# Interface mutations in a minibinder against GroES

The target, the co-chaperone GroES from Betaproteobacteria: MKLRPLHDRLVIKRLDEVLAVGNGKILEDGKVRALDVKVGDKVLFGKYSGQTVKVDGDELLVLREDDVMAVIA

The starting design, a 79-residue minibinder: STREVLETALEFAEDFVEDFEAGRPPPEAFAFIKTREDVRKQLKLWLKIMEKVERREGLSESQRELVERARRVVRDFAQ

Here is the predicted structure of the unmutated complex.
């Protein structure tokens, strides 16, 4: 099963690797800005941030882009 | 900010080692970290983030000290 994060959300798997990203943040004028994070990036985030979800026995983490403090690109 | 990223990554590294050696569980976001090898890999990731920042930016002496402290944490835990 695959999770598809919406908008400004992203899915993280072990070793803080981005598994999936949403289509982008919906801005005040209704336009969509693509996220500054891509699949395969490693990220630094607040250790109490996000929500965990179990998928096929694996624990995944769903974050918002704003929870991300830094990216290894 | 640069200093905030460095301080956060170092704090995570130090806290995870302390918690692991005390037998305390990791935060829920890191529930998949179960073994010493899992911790080691996580520490290396945080160090890589700090080292990438070091390469992209000129660091002050105090900021370089944060990176060096993180290197010691990873080295000491890995033996």
């Amino acid at each position: 099963m695959k999770l598809r994060p919406l908008h400004d959300r992203l899915v993280i798997k072990r070793l803080d690797e981005v598994l999936a990203v949403g289509n982008g943040k919906i801005l005040e004028d209704g336009k969509v800005r693509a996220l500054d994070v891509k699949v395969g990036d490693k990220v630094l985030f607040g250790k109490y941030s996000g929500q965990t979800v179990k998928v096929d026995g694996d624990e995944l983490l769903v974050l918002r882009e704003d929870d991300v403090m830094a990216v290894i690109a | 900010s640069t200093r905030e990223v460095l301080e956060t990554a170092l704090e995570f590294a130090e806290d995870f080692v302390e918690d692991f050696e005390a037998g305390r569980p990791p935060p829920e976001a890191f529930a998949f970290i179960k073994t010493r090898e899992d911790v080691r890999k996580q520490l290396k990731l945080w160090l890589k983030i700090m080292e990438k920042v070091e390469r992209r930016e000129g660091l002050s002496e105090s900021q370089r000290e944060l990176v060096e402290r993180a290197r010691r944490v990873v080295r000491d835990f890995a033996q």

The site combines nonpolar target residues, including L44, F45, L61, M69, A70 and I72, with the charged R14, D16 and K47. The binder's first helix lies against L44–K47, M69 and A70, its loop spans Y48, T52, L61 and R14, and its second helix meets R14–D16, K42 and I72.

All structures and outcomes here are computed predictions, untested by experiment. Each variant is made from, and compared with, the best design so far, called the reference.

## F12→P and L45→I

The F12→P, L45→I variant is predicted to associate with the target less readily than the reference, here the starting design. Binder F12 covers target L44–K47, while binder L45 rests on target L15, D16 and K42. The variant has no reliable placement. Proline and β-branched isoleucine both suit helices less well than the residues they replace, so either could disturb the fold.

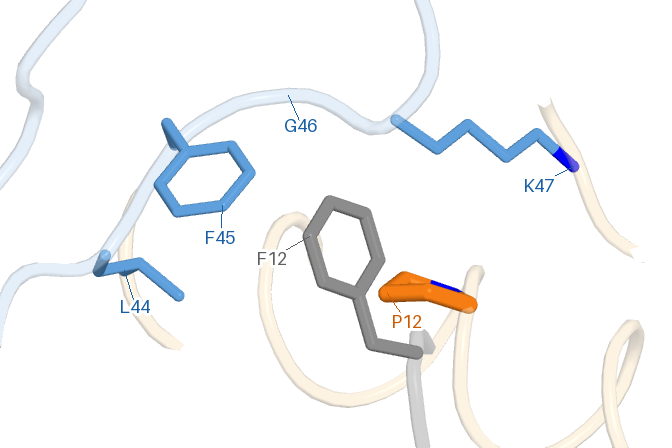
F12→P beside target L44–K47, with the old side chain gray, the new one orange and target residues blue, as in all close-ups. Each close-up shows one of several predicted models, with close polar atoms joined by dashes; some don't hold up in repeat predictions, and the text doesn't count them.

## F16→L and F30→A

Relative to the reference, F16→L with F30→A is predicted to bind worse. Binder F16 only grazes target K47, whereas F30 lies against F45 and K47. The new contacts are uncertain, but alanine cannot fill the space of a ring, making F30→A the likelier cause.

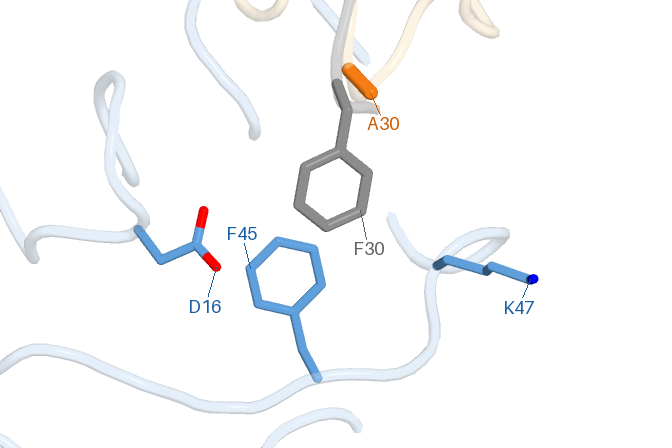
F30→A, overlaid on the earlier design's pose, with target D16, F45 and K47.

## V5→D and E28→D

When the binder is modified through V5→D and E28→D, its predicted affinity falls. Binder V5 sits on target A70, and E28 hydrogen-bonds to T52. No dependable complex emerges. Aspartate at position 5 would bring charge to a nonpolar patch, and at position 28 it has less reach than glutamate.

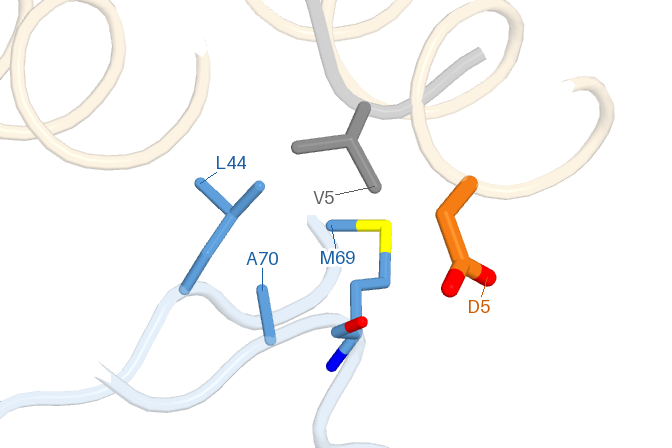
V5→D near target L44, M69 and A70.

## Q42→R and K52→V

Should the binder carry Q42→R and K52→V, its affinity is expected to fall. Binder Q42 hydrogen-bonds to target D16, and K52 leans on I72. Arginine might seem a natural partner for D16, yet the binding mode becomes uncertain. It may be too long, or valine too short to reach I72.

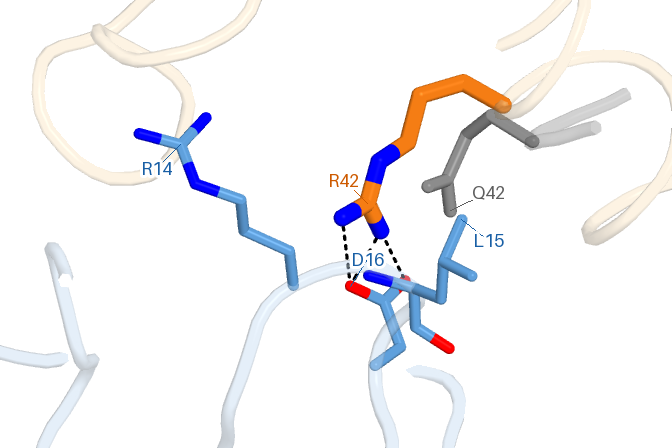
Q42→R near target R14, L15 and D16.

## P27→E and F32→D

Against the reference, P27→E with F32→D is predicted to make a poorer binder. Binder P27 nestles against target K47 and Y48, and F32 against R14. Both new acids could in principle pair with basic neighbours, but no clear pose forms. Charge complementarity may not repay the lost ring packing.

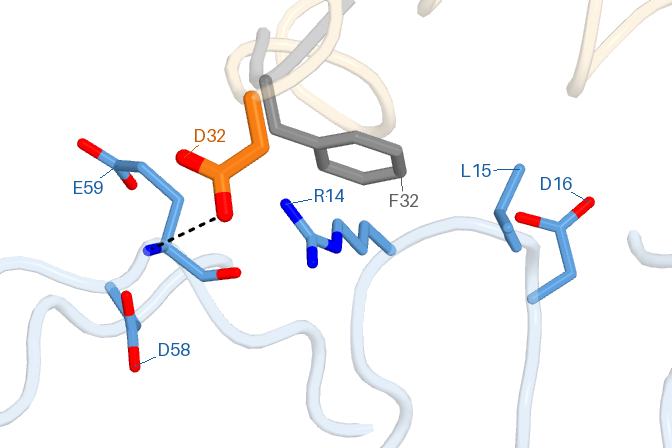
F32→D among target R14, L15, D16, D58 and E59.

## E28→P and K41→E

The E28→P, K41→E variant is predicted to associate more readily than the reference. Binder position 28 trades its hydrogen bond with target T52 for packing against Y48. Position 41, which brushes L15, now brushes R14 as well. Proline may stiffen the loop and glutamate may complement R14, though their contributions cannot be separated. This variant becomes the reference.

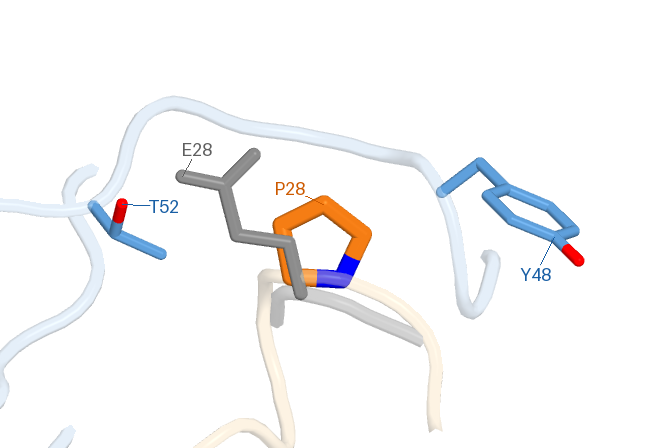
E28→P with target Y48 and T52.

## P27→V and I49→V

Relative to the new reference, P27→V with I49→V is predicted to bind worse. Binder P27 contacts target K47 and Y48, and I49 now touches both L44 and I72. Although the changes preserve nonpolar character, the model cannot place the variant reliably. Valine may loosen the loop at position 27 or underfill the space at 49.

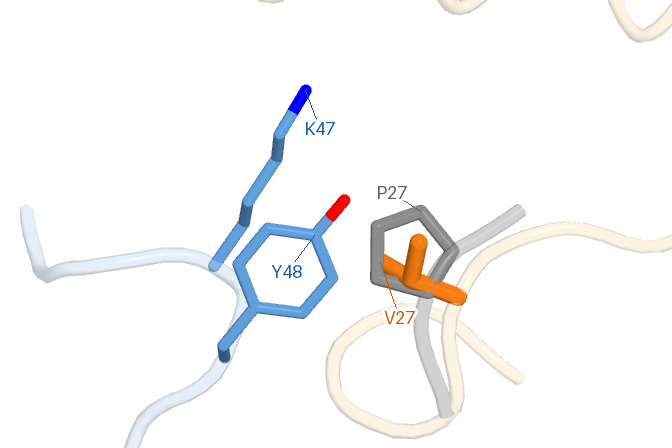
P27→V beside target K47 and Y48.

## P27→L, F32→Q, Q42→I and W46→N

With the binder modified through P27→L, F32→Q, Q42→I and W46→N, predicted affinity falls sharply and the pose is unresolved. The mutations replace the residues that meet target K47 and Y48 (P27), R14 (F32) and D16 (Q42). Binder W46 only skims D16 and L44, but its large ring may support the fold. No single mutation can be blamed.

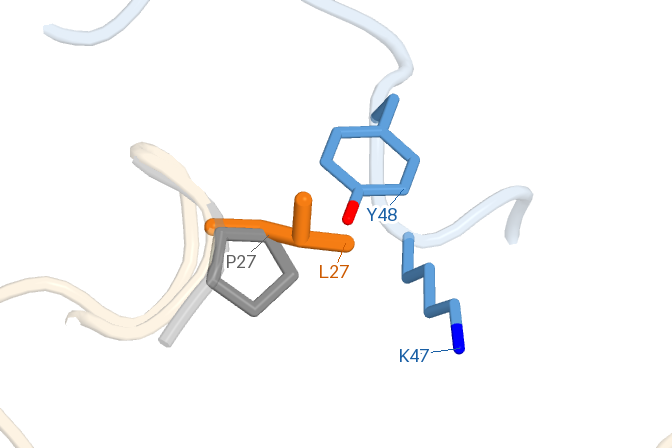
P27→L, overlaid on the earlier design's pose, with target K47 and Y48.

## F16→Y and A29→M

Should the binder carry F16→Y and A29→M, its affinity is expected to drop steeply. Binder F16 has only a glancing contact with target K47, while A29 fits against L61. No convincing arrangement is found. Methionine may crowd a space suited to a methyl group, although the added tyrosine hydroxyl could also interfere.

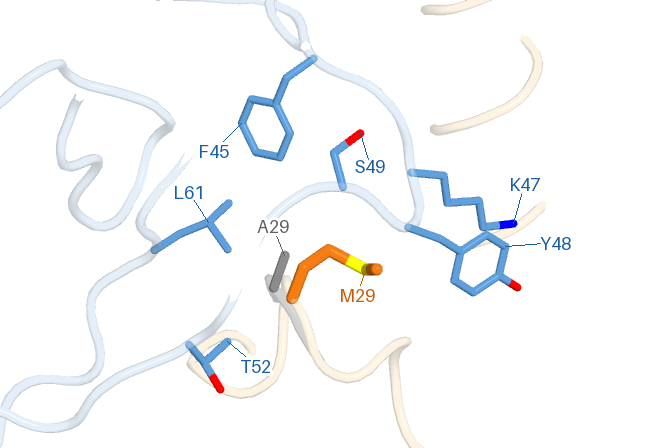
A29→M among target F45, K47, Y48, S49, T52 and L61.

## Q42→M and I49→T

Against the reference, Q42→M with I49→T is predicted to make a much poorer binder, with no settled pose. Methionine cannot reproduce the hydrogen bond from binder Q42 to target D16, and threonine brings a hydroxyl to where I49 meets L44 and I72. Each mutation plausibly mismatches the polarity of its surroundings.

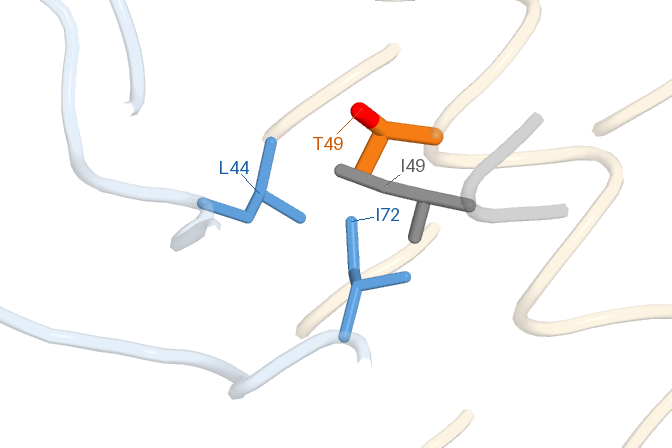
I49→T with target L44 and I72.

## F32→Q and Q42→D

The F32→Q, Q42→D variant is predicted to associate far less readily than the reference. Its placement is doubtful, but the chemistry suggests two costs. The binder loses the ring that lies against target R14, and its hydrogen-bond donor to D16 becomes an acid likely to repel that residue.

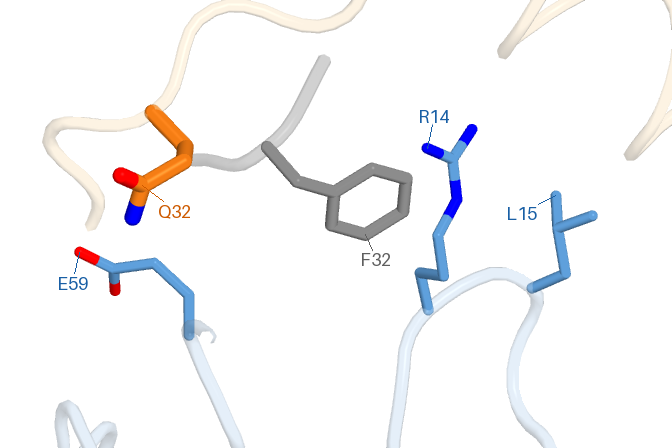
F32→Q, overlaid on the earlier design's pose, with target R14, L15 and E59.

## P28→D, A29→G, F30→N and I49→V

Relative to the reference, the combination of P28→D, A29→G, F30→N and I49→V is predicted to bind far worse. Binder residues 28, 29 and 30 meet target Y48, L61 and the F45/K47 pair respectively, while I49 meets L44 and I72. Every replacement reduces nonpolar surface, and the loop probably becomes more flexible, which may explain why no stable placement emerges.

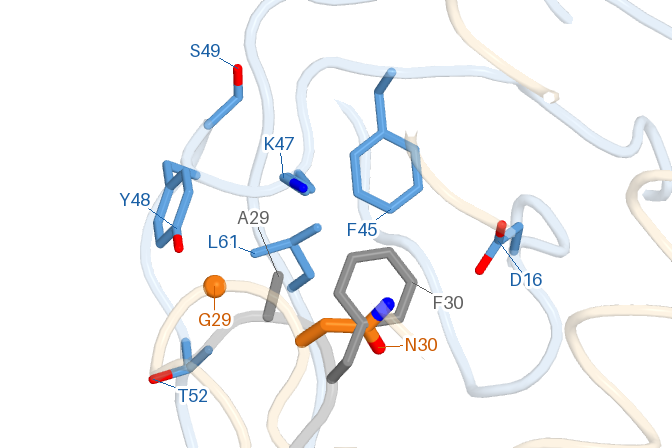
A29→G and F30→N, overlaid on the earlier design's pose, with target residues including F45, K47 and L61.

## F30→Y and F32→W

When the binder is modified through F30→Y and F32→W, its predicted affinity rises sharply. Binder Y30 keeps the contacts with target F45 and K47, and now also touches and hydrogen-bonds to D16. W32 extends from R14 onto L15, and binder A31 comes to rest on E59. Both mutations preserve an aromatic ring while adding reach, which probably accounts for their joint benefit. This variant becomes the reference.

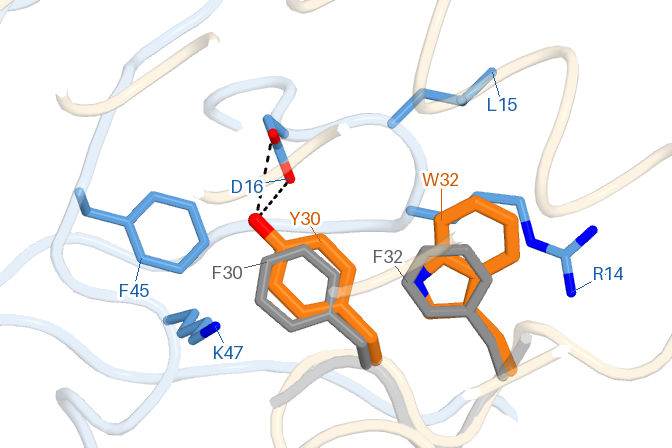
F30→Y and F32→W with target R14, L15, D16, F45 and K47.

## V5→T, F12→L, Y30→I and I49→D

Should the binder carry V5→T, F12→L, Y30→I and I49→D, its affinity is expected to fall greatly. Binder F12 no longer offers a ring to target L44–K47, and isoleucine cannot supply Y30's hydrogen bond to D16. Polar groups also replace V5, beside A70, and I49, beside L44 and I72. The pose is indeterminate, and burying aspartate would plausibly be especially costly.

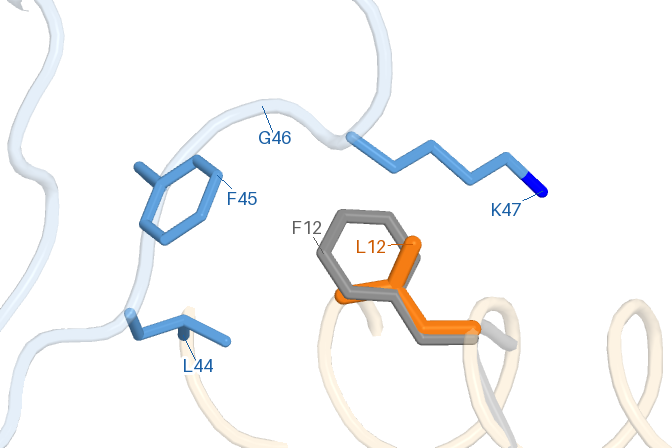
F12→L, overlaid on the earlier design's pose, with target L44–K47.

## E4→P, F12→L, Y30→K and Q42→F

Against the reference, E4→P, F12→L, Y30→K and Q42→F together are predicted to make a far weaker binder, without a trustworthy pose. Binder E4 hardly reaches target M69, but proline could distort its helix. Leucine again shrinks the side chain facing L44–K47. Perhaps more importantly, both Y30 and Q42, the hydrogen-bond partners of target D16, are replaced.

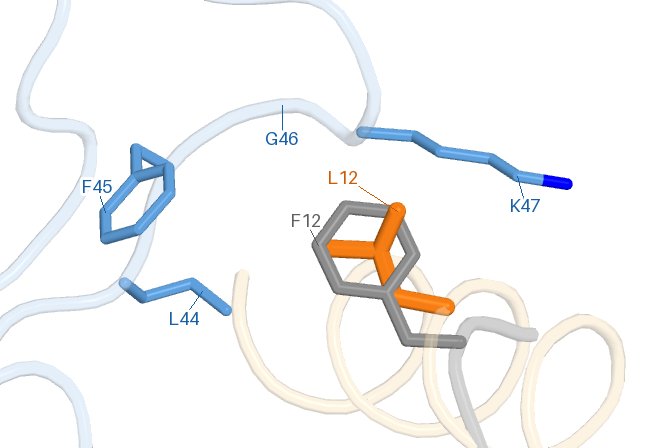
F12→L beside target L44–K47.

## P27→V, A29→G, W32→I and K52→E

The variant with P27→V, A29→G, W32→I and K52→E is predicted to associate much less readily than the reference. It alters the loop residues that meet target K47 and Y48 (P27), L61 (A29), and R14 and L15 (W32). It also reverses the charge of binder K52, which here lies on I72 and hydrogen-bonds to the A73 backbone. The resulting pose is uncertain, and the losses may be cumulative.

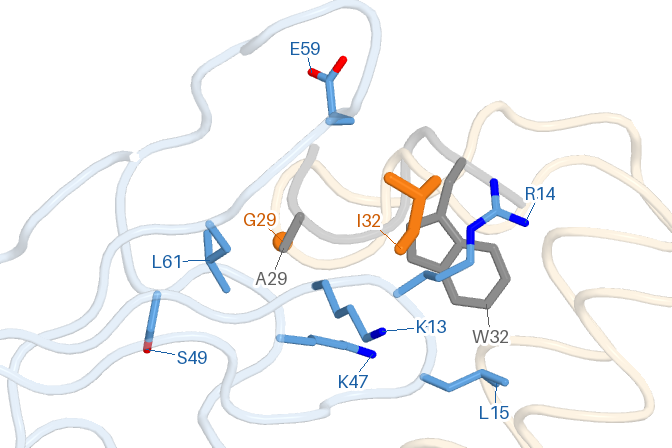
A29→G and W32→I, overlaid on the earlier design's pose, with target residues including R14, L15 and L61.

## E11→Y, F12→D, F16→M and V39→L

Relative to the reference, the combination of E11→Y, F12→D, F16→M and V39→L is predicted to bind better. Binder position 12 gives up broad packing over target L44–K47 and concentrates on K47, forming a salt bridge and a hydrogen bond to its backbone. Binder M16 and D15 now press against K47 too.

Polar pairing thus appears able to replace the ring at position 12, something proline and leucine cannot offer. Positions 11 and 39 have no persistent target contact before or after, so contacts do not explain any part they play. All four mutations enter the reference.

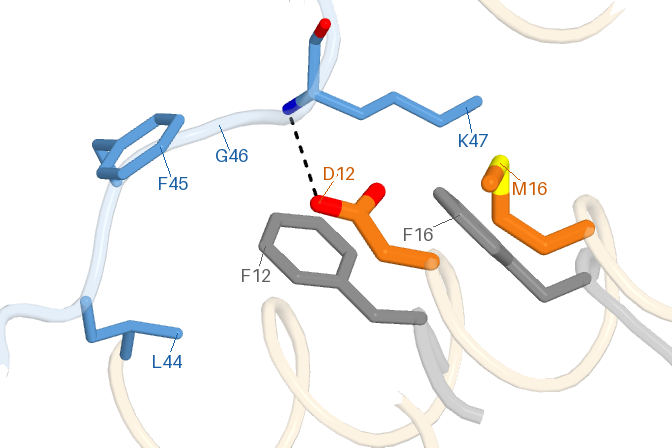
F12→D and F16→M with target L44–K47.

## D12→Q and M16→L

With the binder modified through D12→Q and M16→L, predicted affinity rises. Binder Q12 forgoes the salt bridge but hydrogen-bonds to the backbone of both target F45 and K47, while lying against G46 and K47. L16 only grazes K47, and binder D15 loses its packing there.

Glutamine can both donate and accept hydrogen bonds, which probably suits this stretch of backbone. The presence of L16 also supports the suspicion that F30→A caused the earlier loss alongside F16→L. This variant becomes the reference.

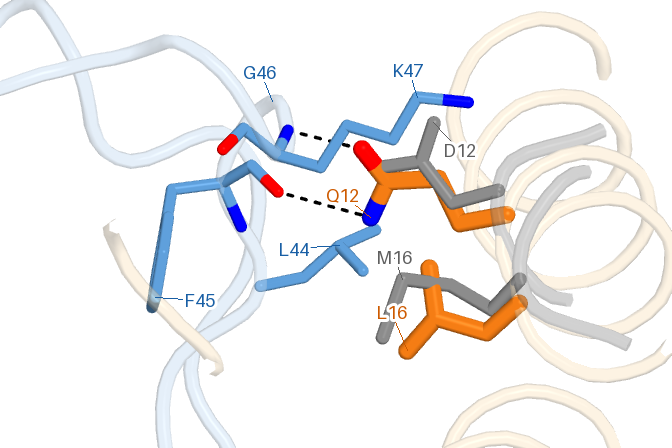
D12→Q and M16→L with target L44–K47.

## E4→Q and A31→N

Should the binder carry E4→Q and A31→N, its affinity is expected to hold roughly steady. Binder position 4 remains at the fringe of target M69. N31 reaches E59, which A31 does not consistently touch in this reference, but the added contact brings no evident benefit. The reference is retained.

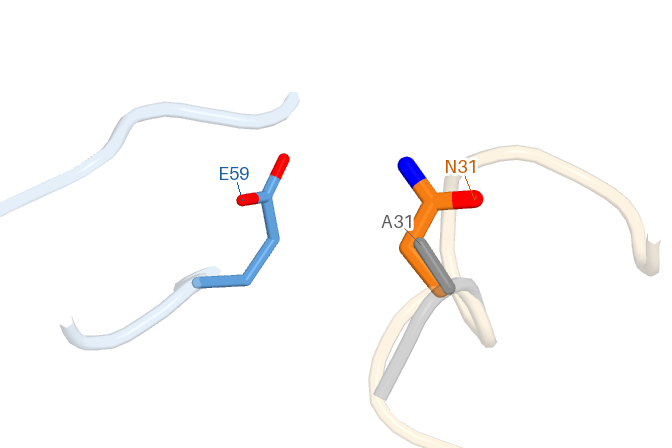
A31→N with target E59.

## The final design

The best design is the D12→Q, M16→L variant, whose sequence is: STREVLETALYQAEDLVEDFEAGRPPPPAYAWIKTREDLREQLKLWLKIMEKVERREGLSESQRELVERARRVVRDFAQ

It differs from the start by E11→Y, F12→Q, F16→L, E28→P, F30→Y, F32→W, V39→L and K41→E. Its interface is modelled with confidence, and it is predicted to bind far better than the starting design.

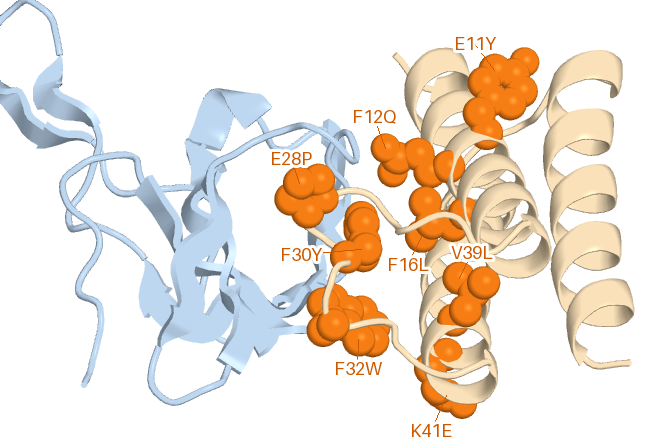
The final complex, with the target pale blue, the binder pale orange and side chains that differ from the start as orange spheres.

## What the target wants from a binder

The predictions favor aromatic residues in the binder loop: tyrosine at 30 to cover target F45 and K47 and hydrogen-bond to D16, and tryptophan at 32 to lie across R14 and L15. Nearby, they favor prolines at 27 and 28 and a small alanine at 29 against L61.

On the helices, the favored design uses Q12 to engage the target's F45–K47 backbone and Q42 to hydrogen-bond to D16. Binder D15 and D38 form salt bridges with K47 and R14, although neither is varied. Binder V5, T8 and I49, with the long side chains of K48 and K52, cover the nonpolar surface of L44, M69, A70 and I72, while L45 rests on L15, D16 and K42.

The predictions disfavor proline in the first helix, charged or polar replacements at 5 and 49, loss of the rings at 30 and 32, and the replacements tried at 27, 29 and 42. Because every variant combines mutations, these preferences remain inferences about individual positions.